Refining a minibinder against homoserine O-acetyltransferase

The target was homoserine O-acetyltransferase from Nostoc punctiforme, and the sequence used may represent a single domain of the protein. Its binding site consisted mostly of loops and short stretches of strand, with a small contribution from a helix.

Target sequence: MIYSDFISPQTQFYQLTVPFQLESGKVLIGVQVAYRSWGELNAQGDNGVLICHALTGSADADDWWEPLFGSGKAFNPDRDFIVCSNILGSCYGTTGPTTINPTTRKPYGVSFPKITIRDMVRLQAVLLEYLGVQSLRFVIGGSLGGMQSLEWALLYPDKVKSIAPIAVSGRHSAWCIGLSEAQRQAIYADPNWQGGNYTLDAPPNQGLAVARMMAMSTYRSWDSFTTRFGRQYDPSEKFAIASYLQHQGQKLTERFDANTYIILTHAMDGHDIARDRTAPNLSDYESVLGSIQQPTLVVAIDSDILYPPVEQQELANLIPNAQLSWLKSTHGHDAFLIDMAALNEIIQQNHEFVLF

Starting minibinder, 87 residues: MSEVVEEAIEVLRELAEEAGEGDEIRLLISRYEEDGEKRYFVTIYFQSDGYMRQFFLALMTEDELRELLDAMEEEGIEVSIEELPER

The predicted pose of the binder on its target:
Amino acid sequence: MIYSDFISPQTQFYQLTVPFQLESGKVLIGVQVAYRSWGELNAQGDNGVLICHALTGSADADDWWEPLFGSGKAFNPDRDFIVCSNILGSCYGTTGPTTINPTTRKPYGVSFPKITIRDMVRLQAVLLEYLGVQSLRFVIGGSLGGMQSLEWALLYPDKVKSIAPIAVSGRHSAWCIGLSEAQRQAIYADPNWQGGNYTLDAPPNQGLAVARMMAMSTYRSWDSFTTRFGRQYDPSEKFAIASYLQHQGQKLTERFDANTYIILTHAMDGHDIARDRTAPNLSDYESVLGSIQQPTLVVAIDSDILYPPVEQQELANLIPNAQLSWLKSTHGHDAFLIDMAALNEIIQQNHEFVLF
Amino acid sequence: MSEVVEEAIEVLRELAEEAGEGDEIRLLISRYEEDGEKRYFVTIYFQSDGYMRQFFLALMTEDELRELLDAMEEEGIEVSIEELPER
Repeated sequence: MIYSDFISPQTQFYQLTVPFQLESGKVLIGVQVAYRSWGELNAQGDNGVLICHALTGSADADDWWEPLFGSGKAFNPDRDFIVCSNILGSCYGTTGPTTINPTTRKPYGVSFPKITIRDMVRLQAVLLEYLGVQSLRFVIGGSLGGMQSLEWALLYPDKVKSIAPIAVSGRHSAWCIGLSEAQRQAIYADPNWQGGNYTLDAPPNQGLAVARMMAMSTYRSWDSFTTRFGRQYDPSEKFAIASYLQHQGQKLTERFDANTYIILTHAMDGHDIARDRTAPNLSDYESVLGSIQQPTLVVAIDSDILYPPVEQQELANLIPNAQLSWLKSTHGHDAFLIDMAALNEIIQQNHEFVLF
Repeated sequence: MSEVVEEAIEVLRELAEEAGEGDEIRLLISRYEEDGEKRYFVTIYFQSDGYMRQFFLALMTEDELRELLDAMEEEGIEVSIEELPER
């Protein structure tokens, strides 16, 4: 199989009519955004809600966050105009390593330029302007999506009324950077990697599967693996946990691209809200968080070993109008994708005072 | 026929041979202006069973776009054509 994306038939497209300049100064032409929307924009253009997806997510937010959609839910299409786009550099229709470079008429592949979280946010802003959205009532996402929500508040303070960063930090820690590097090295070690110039019939799927197995271990918890798997064997006489991780690794290779994994994890490692906003030092990070004036719902997961709760506590302590809410779960980082009923309640209870 | 138009037509032919019941070949046309000259981004998607992938993207002149549309009609290649609005 040679494709890496799965796009619902309800996906809409916007083609930029002008060049798109990256933070690096590099310029892309022919940028396309593949997105989904629900509900209707009101006459004032101020009922927008932006959902920002995570590393291996997509614009199909009504699928991976289905329990949060509907009347009486956090994302109510009767009230809100809800948008989720596939991020810049992803592999689900928005311009990235798997899309065609209009200059060469071939996929970008490894030639796709380095991008930043700010590039993702700036492209989302272009999309929302095209859609007529005047202001966002609320910008929300977990993990990589939470990074986007923080940068939205900083880059477009007059356009964003509130944000909800979930299970995230304002910058990638040495812990996260080290884990990302190990995952990239697994991909590089695949004999099919070929410096990112791999062929469609021989992609580095073994390396990508290993990267995913490492990632999945960080998305759960010691308690979760112990309770679910223990030292049990599956019917094939392998440890159940080993079989589970191998299966999860294989599944990702059916739906994701190795160059995309490299580009997006580099973008995540480069995440630092204090980078290039003032002469940076440790006190400058605190000043940048202190400058976020929007009501902010910070969600921490008590069992998260990837973005430990101390990082969400730091956000809540330093952002002036923040509230810290706990999604208590044994599932680790992935709880924001598993314990969705509890997450829906947290969002509704805490966000109500901001924009009703 | 220009080289970019020949490439687009070859892509369309290959997709038309591959397409089965329920499949759709989609041609997206977006206007793009450079130095006062009209240009068009032409994108070809193939959609099948919840799968969609981009197979072609190029910048074309107005003459090249007209040439492509004429060639598609002449060969009877069935596609869904969408012109995206300007903003």

The starting binder faced the target mainly through three strands. Its L28, Y45 and M52 gathered around target F13, while its F41 and L57 met the target loop containing P102. Binder V4, E7, F56 and A58 surrounded target R105.

All structures and outcomes here were computed rather than measured, with each effect judged by comparing predicted interfaces. Each round made one or two replacements in the binder, starting from the best design so far.

Round 1. The predicted consequence of E86→S was essentially unchanged binding. Binder E86 lay in a loop with no steady target contact, and serine only grazed target T17. This peripheral charge apparently mattered little, and the starting design was retained.

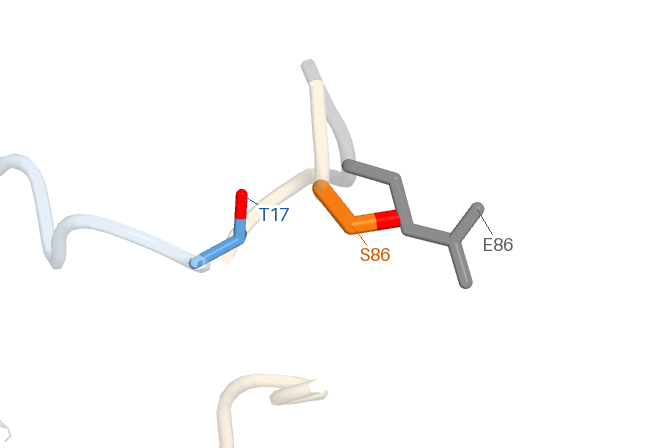
E86→S beside target T17, with the old side chain in gray, the new one in orange and the target in blue. Dashes in these pictures mark polar contacts in a single prediction; some don't hold up in repeat predictions, and the text doesn't count them.

Round 2. Predicted affinity after G50→W + Y51→V stood far below that of the best design so far. Binder G50, in a loop, had brushed target I7, S8 and P9, while Y51, opening the third strand, had brushed target D5, F6 and I7. The variant could not be placed reliably on the target. Glycine permits turns that other residues resist, so losing it may have distorted the approach to this strand, but losing the tyrosine could also have mattered. Both replacements were dropped.

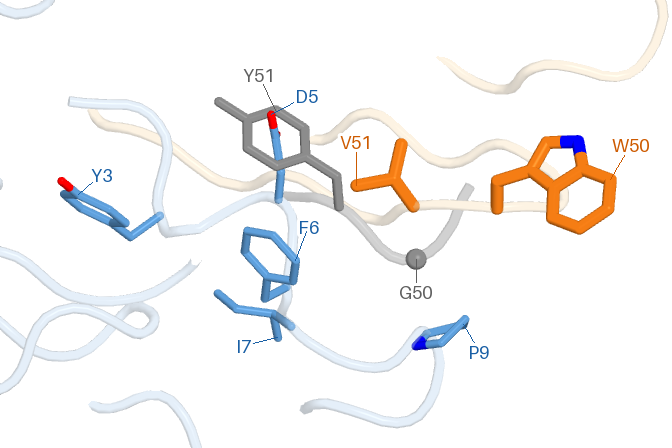
G50→W + Y51→V with target Y3, D5, F6, I7 and P9.

Round 3. Benchmarked against the best design so far, the T43→N + F55→K variant ranked higher for predicted binding. On the binder's second strand, T43 had made only glancing contact with target Q15 and Q32, whereas asparagine hydrogen-bonded to Q32. Amides pair well because each can both donate and accept hydrogen bonds. On the third strand, F55 had skimmed target I100, and lysine skimmed target Y3 as well. The new bond offered a plausible explanation, although neither replacement was tested alone. Both were carried forward.

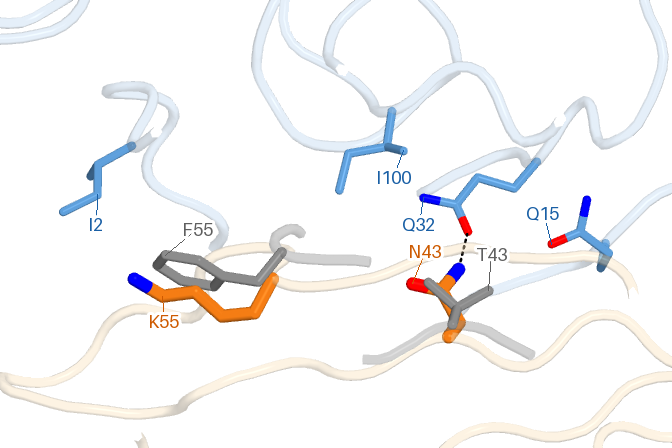
T43→N + F55→K with target I2, Q15, Q32 and I100.

Round 4. It seemed that Y32→F left predicted affinity for the target higher. Tyrosine on the binder's first strand had rested against target T17, V18 and P19, and phenylalanine kept only T17. Elsewhere, binder F41 gained packing against target T17, and binder R87 against target Y130. Removing the hydroxyl may have let the surrounding interface settle more favorably, even though the ring itself touched less. F32 was kept.

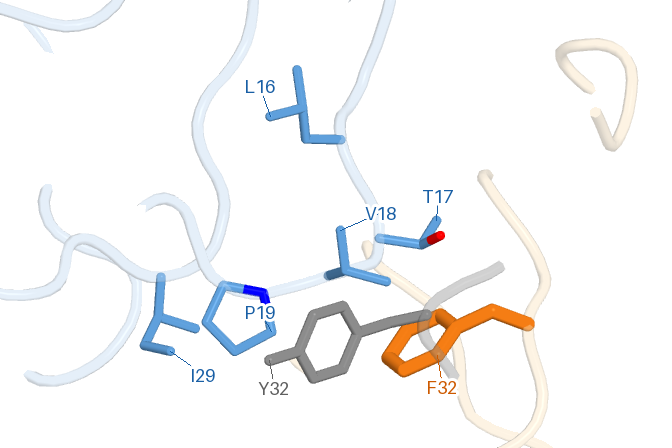
Y32→F with target L16, T17, V18, P19 and I29.

Round 5. M52→L + R87→N was, by prediction, a probable wash. Like methionine, leucine on the binder's third strand nestled against target I7, P9 and F13 and kept a backbone-to-backbone hydrogen bond with I7. At the binder's end, N87 exchanged arginine's contact with target Y130 for hydrogen bonds to target Y14 and T17, plus packing against Y14. A salt bridge between binder R53 and target D5 disappeared. Gains and losses may have cancelled, and the pair was not adopted.

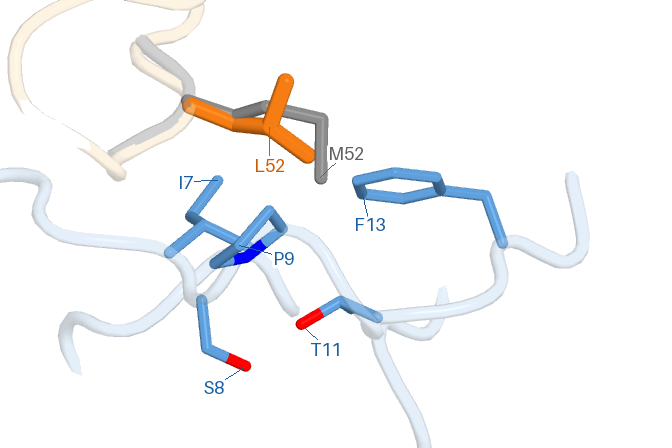
M52→L with target I7, S8, P9, T11 and F13.

Round 6. The consequence of L57→W was greatly weakened binding in the prediction. Leucine on the binder's third strand had lain against target I100 and P102. Tryptophan kept both, reached target G30, and added hydrogen bonds involving target I100 and R105, while binder R87 bonded to the backbone of target E129. However, binder V4 and A58 lost their packing against target R105, and binder R53 lost its salt bridge to target D5. The bulky ring may have won its own contacts by displacing its neighbors. It was discarded.

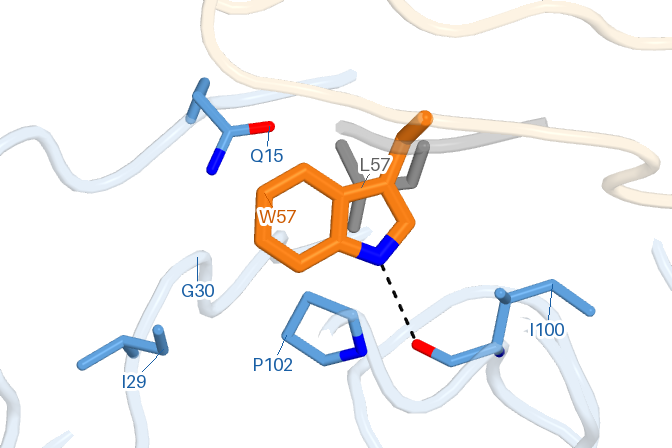
L57→W with target Q15, I29, G30, I100 and P102.

Round 7. Computed affinity after L57→A + R87→N stood above that of the best design so far. Alanine still reached target I100 and P102, and binder L59 gained a backbone-to-backbone hydrogen bond with target P102. Binder N87 again bonded to target Y14 and T17. A smaller side chain plausibly let the strand draw closer to the target loop. Since N87 had brought no net gain in round 5, alanine was the likelier contributor, though the pairings left that uncertain. Both were carried forward.

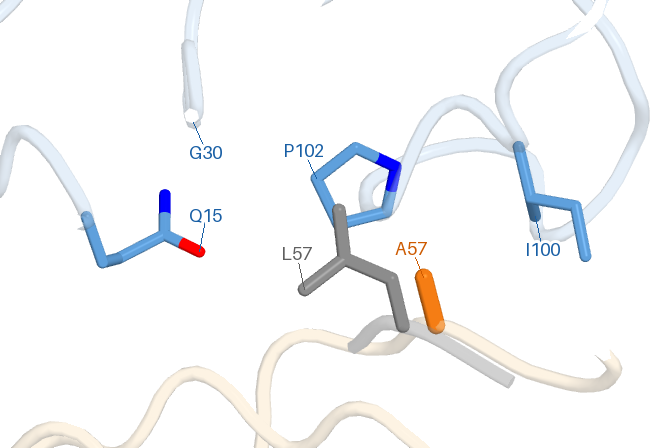
L57→A with target Q15, G30, I100 and P102.

Round 8. Set against the best design so far, the A58→D variant ranked far lower for predicted binding. Alanine on the binder's third strand had sat against target R105. Although aspartate can pair with arginine, this variant yielded no trustworthy bound arrangement. The position may have been too confined for a larger, charged group that is costly to strip of water. A58 stayed.

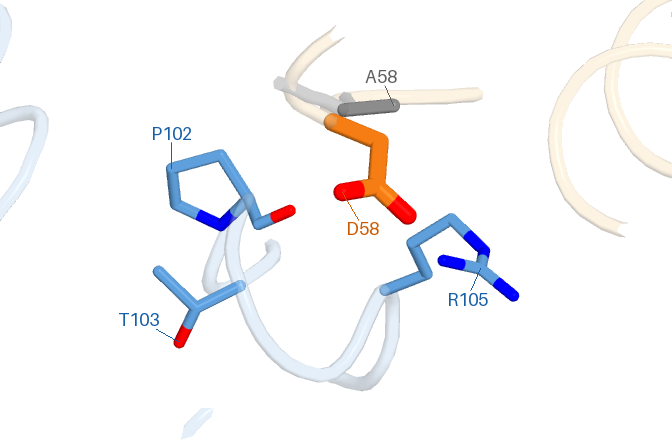
A58→D laid onto the earlier design's pose, with target P102, T103 and R105.

Round 9. It appeared that A57→I + P85→L left modelled affinity much lower. Isoleucine still touched target I100 and P102, but binder L59 lost its backbone bond to P102. Binder F41 also lost target T17, and binder N87 its bond to target Y14, although binder F32 spread onto target V18, P19 and I29. In the binder's tail, leucine gave up proline's faint contact with target Y130. Renewed crowding at position 57 fitted the earlier results, but a looser tail could have contributed. Neither replacement was kept.

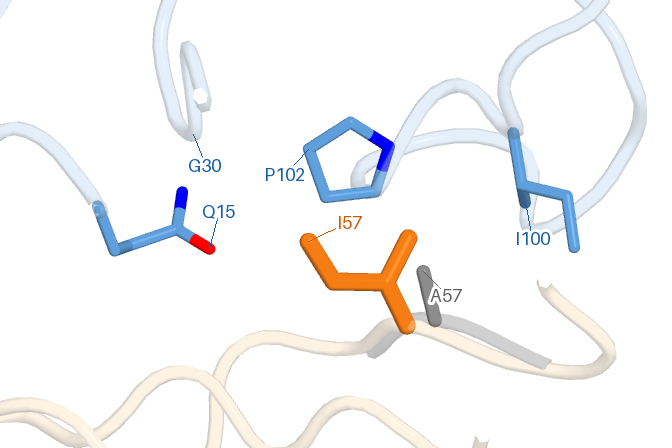
A57→I with target Q15, G30, I100 and P102.

Round 10. For V4→A + F41→Y, the computed verdict was a probable tie. Alanine in the binder's first helix still met target R105, which gained a salt bridge with binder E3 and packing from binder E7. On the second strand, tyrosine retained phenylalanine's contacts with target Q15, T17, G30 and P102 but lost I29. These modest changes seemed tolerable together, and the best design so far stayed as it was.

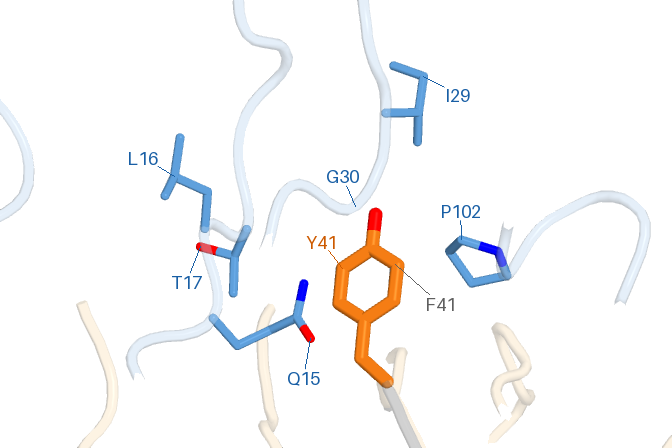
F41→Y with target Q15, L16, T17, I29, G30 and P102.

Round 11. The predicted consequence of V4→Y + A58→D was much weaker binding. Both new side chains lay against target R105, as the old ones had, and aspartate added a salt bridge to it. Binder F41 lost contact with target T17. Tyrosine's share was unknown, but aspartate alone had been damaging in round 8, suggesting that charge pairing did not repay the cost of fitting it here. Both were rejected.

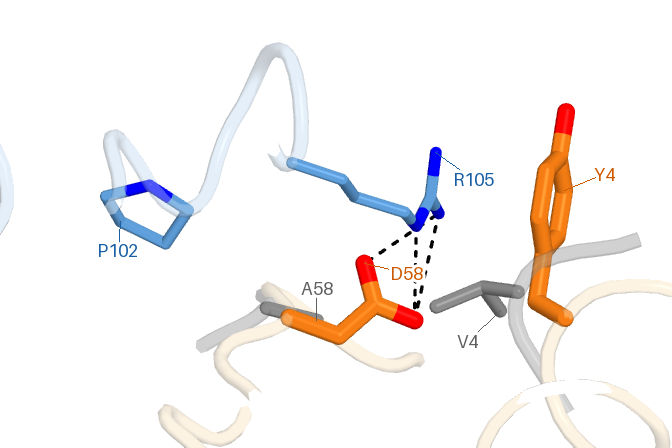
V4→Y + A58→D with target P102 and R105.

Round 12. Expected affinity after Y45→L + Q54→L stood far below that of the best design so far. On the binder's second strand, Y45 had contacted target I7 and F13 and hydrogen-bonded to target Q32, whereas leucine kept only F13. On the third strand, L54 touched target T99 and I100 but could not reproduce glutamine's bond to the I100 backbone. Binder N43 picked up a bond to target Q32, apparently too little compensation. Losing these polar anchors probably hurt, though their separate effects were unresolved. Y45 and Q54 remained.

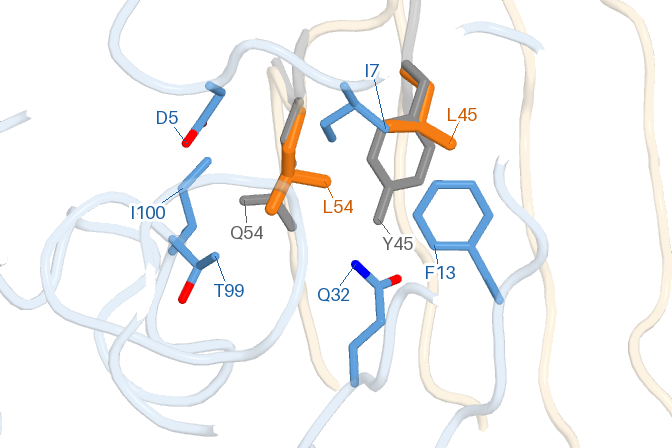
Y45→L + Q54→L with target D5, I7, F13, Q32, T99 and I100.

Round 13. Compared with the best design so far, the F56→Y + A57→E variant ranked much lower for modelled binding. These neighbors on the binder's third strand had contacted target R105 and the target I100 and P102 patch, respectively. No dependable pose emerged, so there were no new contacts to interpret. A long, charged glutamate seemed ill suited to that snug, largely nonpolar patch, but this round could not separate the replacements. Both were set aside.

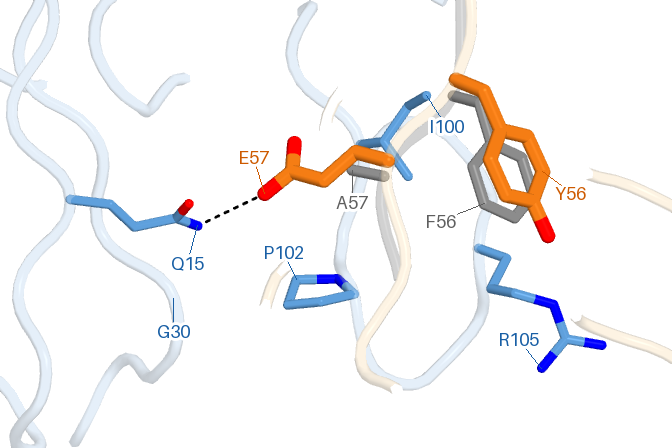
F56→Y + A57→E with target Q15, G30, I100, P102 and R105.

Round 14. It seemed that E3→D + F56→Y left predicted affinity about where it was. Either acid in the binder's first helix only grazed target R105. Tyrosine preserved the ring's packing against that arginine and added a hydrogen bond to it, without evident benefit. Its tolerance here pointed to glutamate as the likely problem in round 13. Neither replacement was adopted.

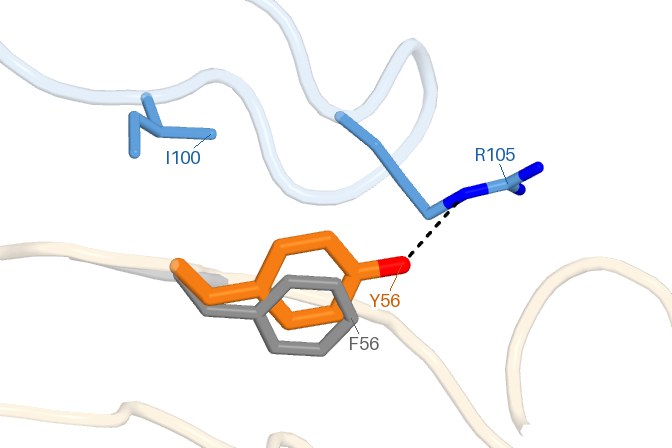
F56→Y with target I100 and R105.

The overall best design emerged from round 7 and carried Y32→F + T43→N + F55→K + L57→A + R87→N. It ranked far above the start for predicted binding, and its interface was modelled with confidence.

Final sequence: MSEVVEEAIEVLRELAEEAGEGDEIRLLISRFEEDGEKRYFVNIYFQSDGYMRQKFAALMTEDELRELLDAMEEEGIEVSIEELPEN

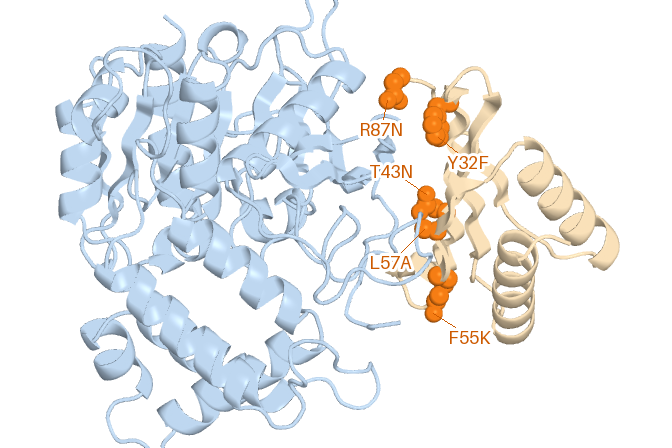
The whole final complex, with the target in pale blue, the binder in pale orange and side chains differing from the start as orange spheres.

The predictions favored a binder with aromatic packing across its strands: F32 against target T17, F41 spanning target Q15, T17, I29, G30 and P102, and a ring at position 56 against target R105. Nonpolar binder residues at 28 and 52 covered target F13. The favored design also supplied hydrogen bonds from Y45 to target Q32, Q54 to the target I100 backbone, N87 to target Y14 and T17, and N43 to a target glutamine, Q15 in the final model.

Beside target P102 and R105, the predictions favored alanine at binder positions 57 and 58, probably because it let the backbones approach closely. They argued against bulk or negative charge there, against replacing binder G50 and Y51 together with tryptophan and valine, and against exchanging both Y45 and Q54 for leucine. Extra contacts at one residue were a poor guide unless the surrounding interface held together.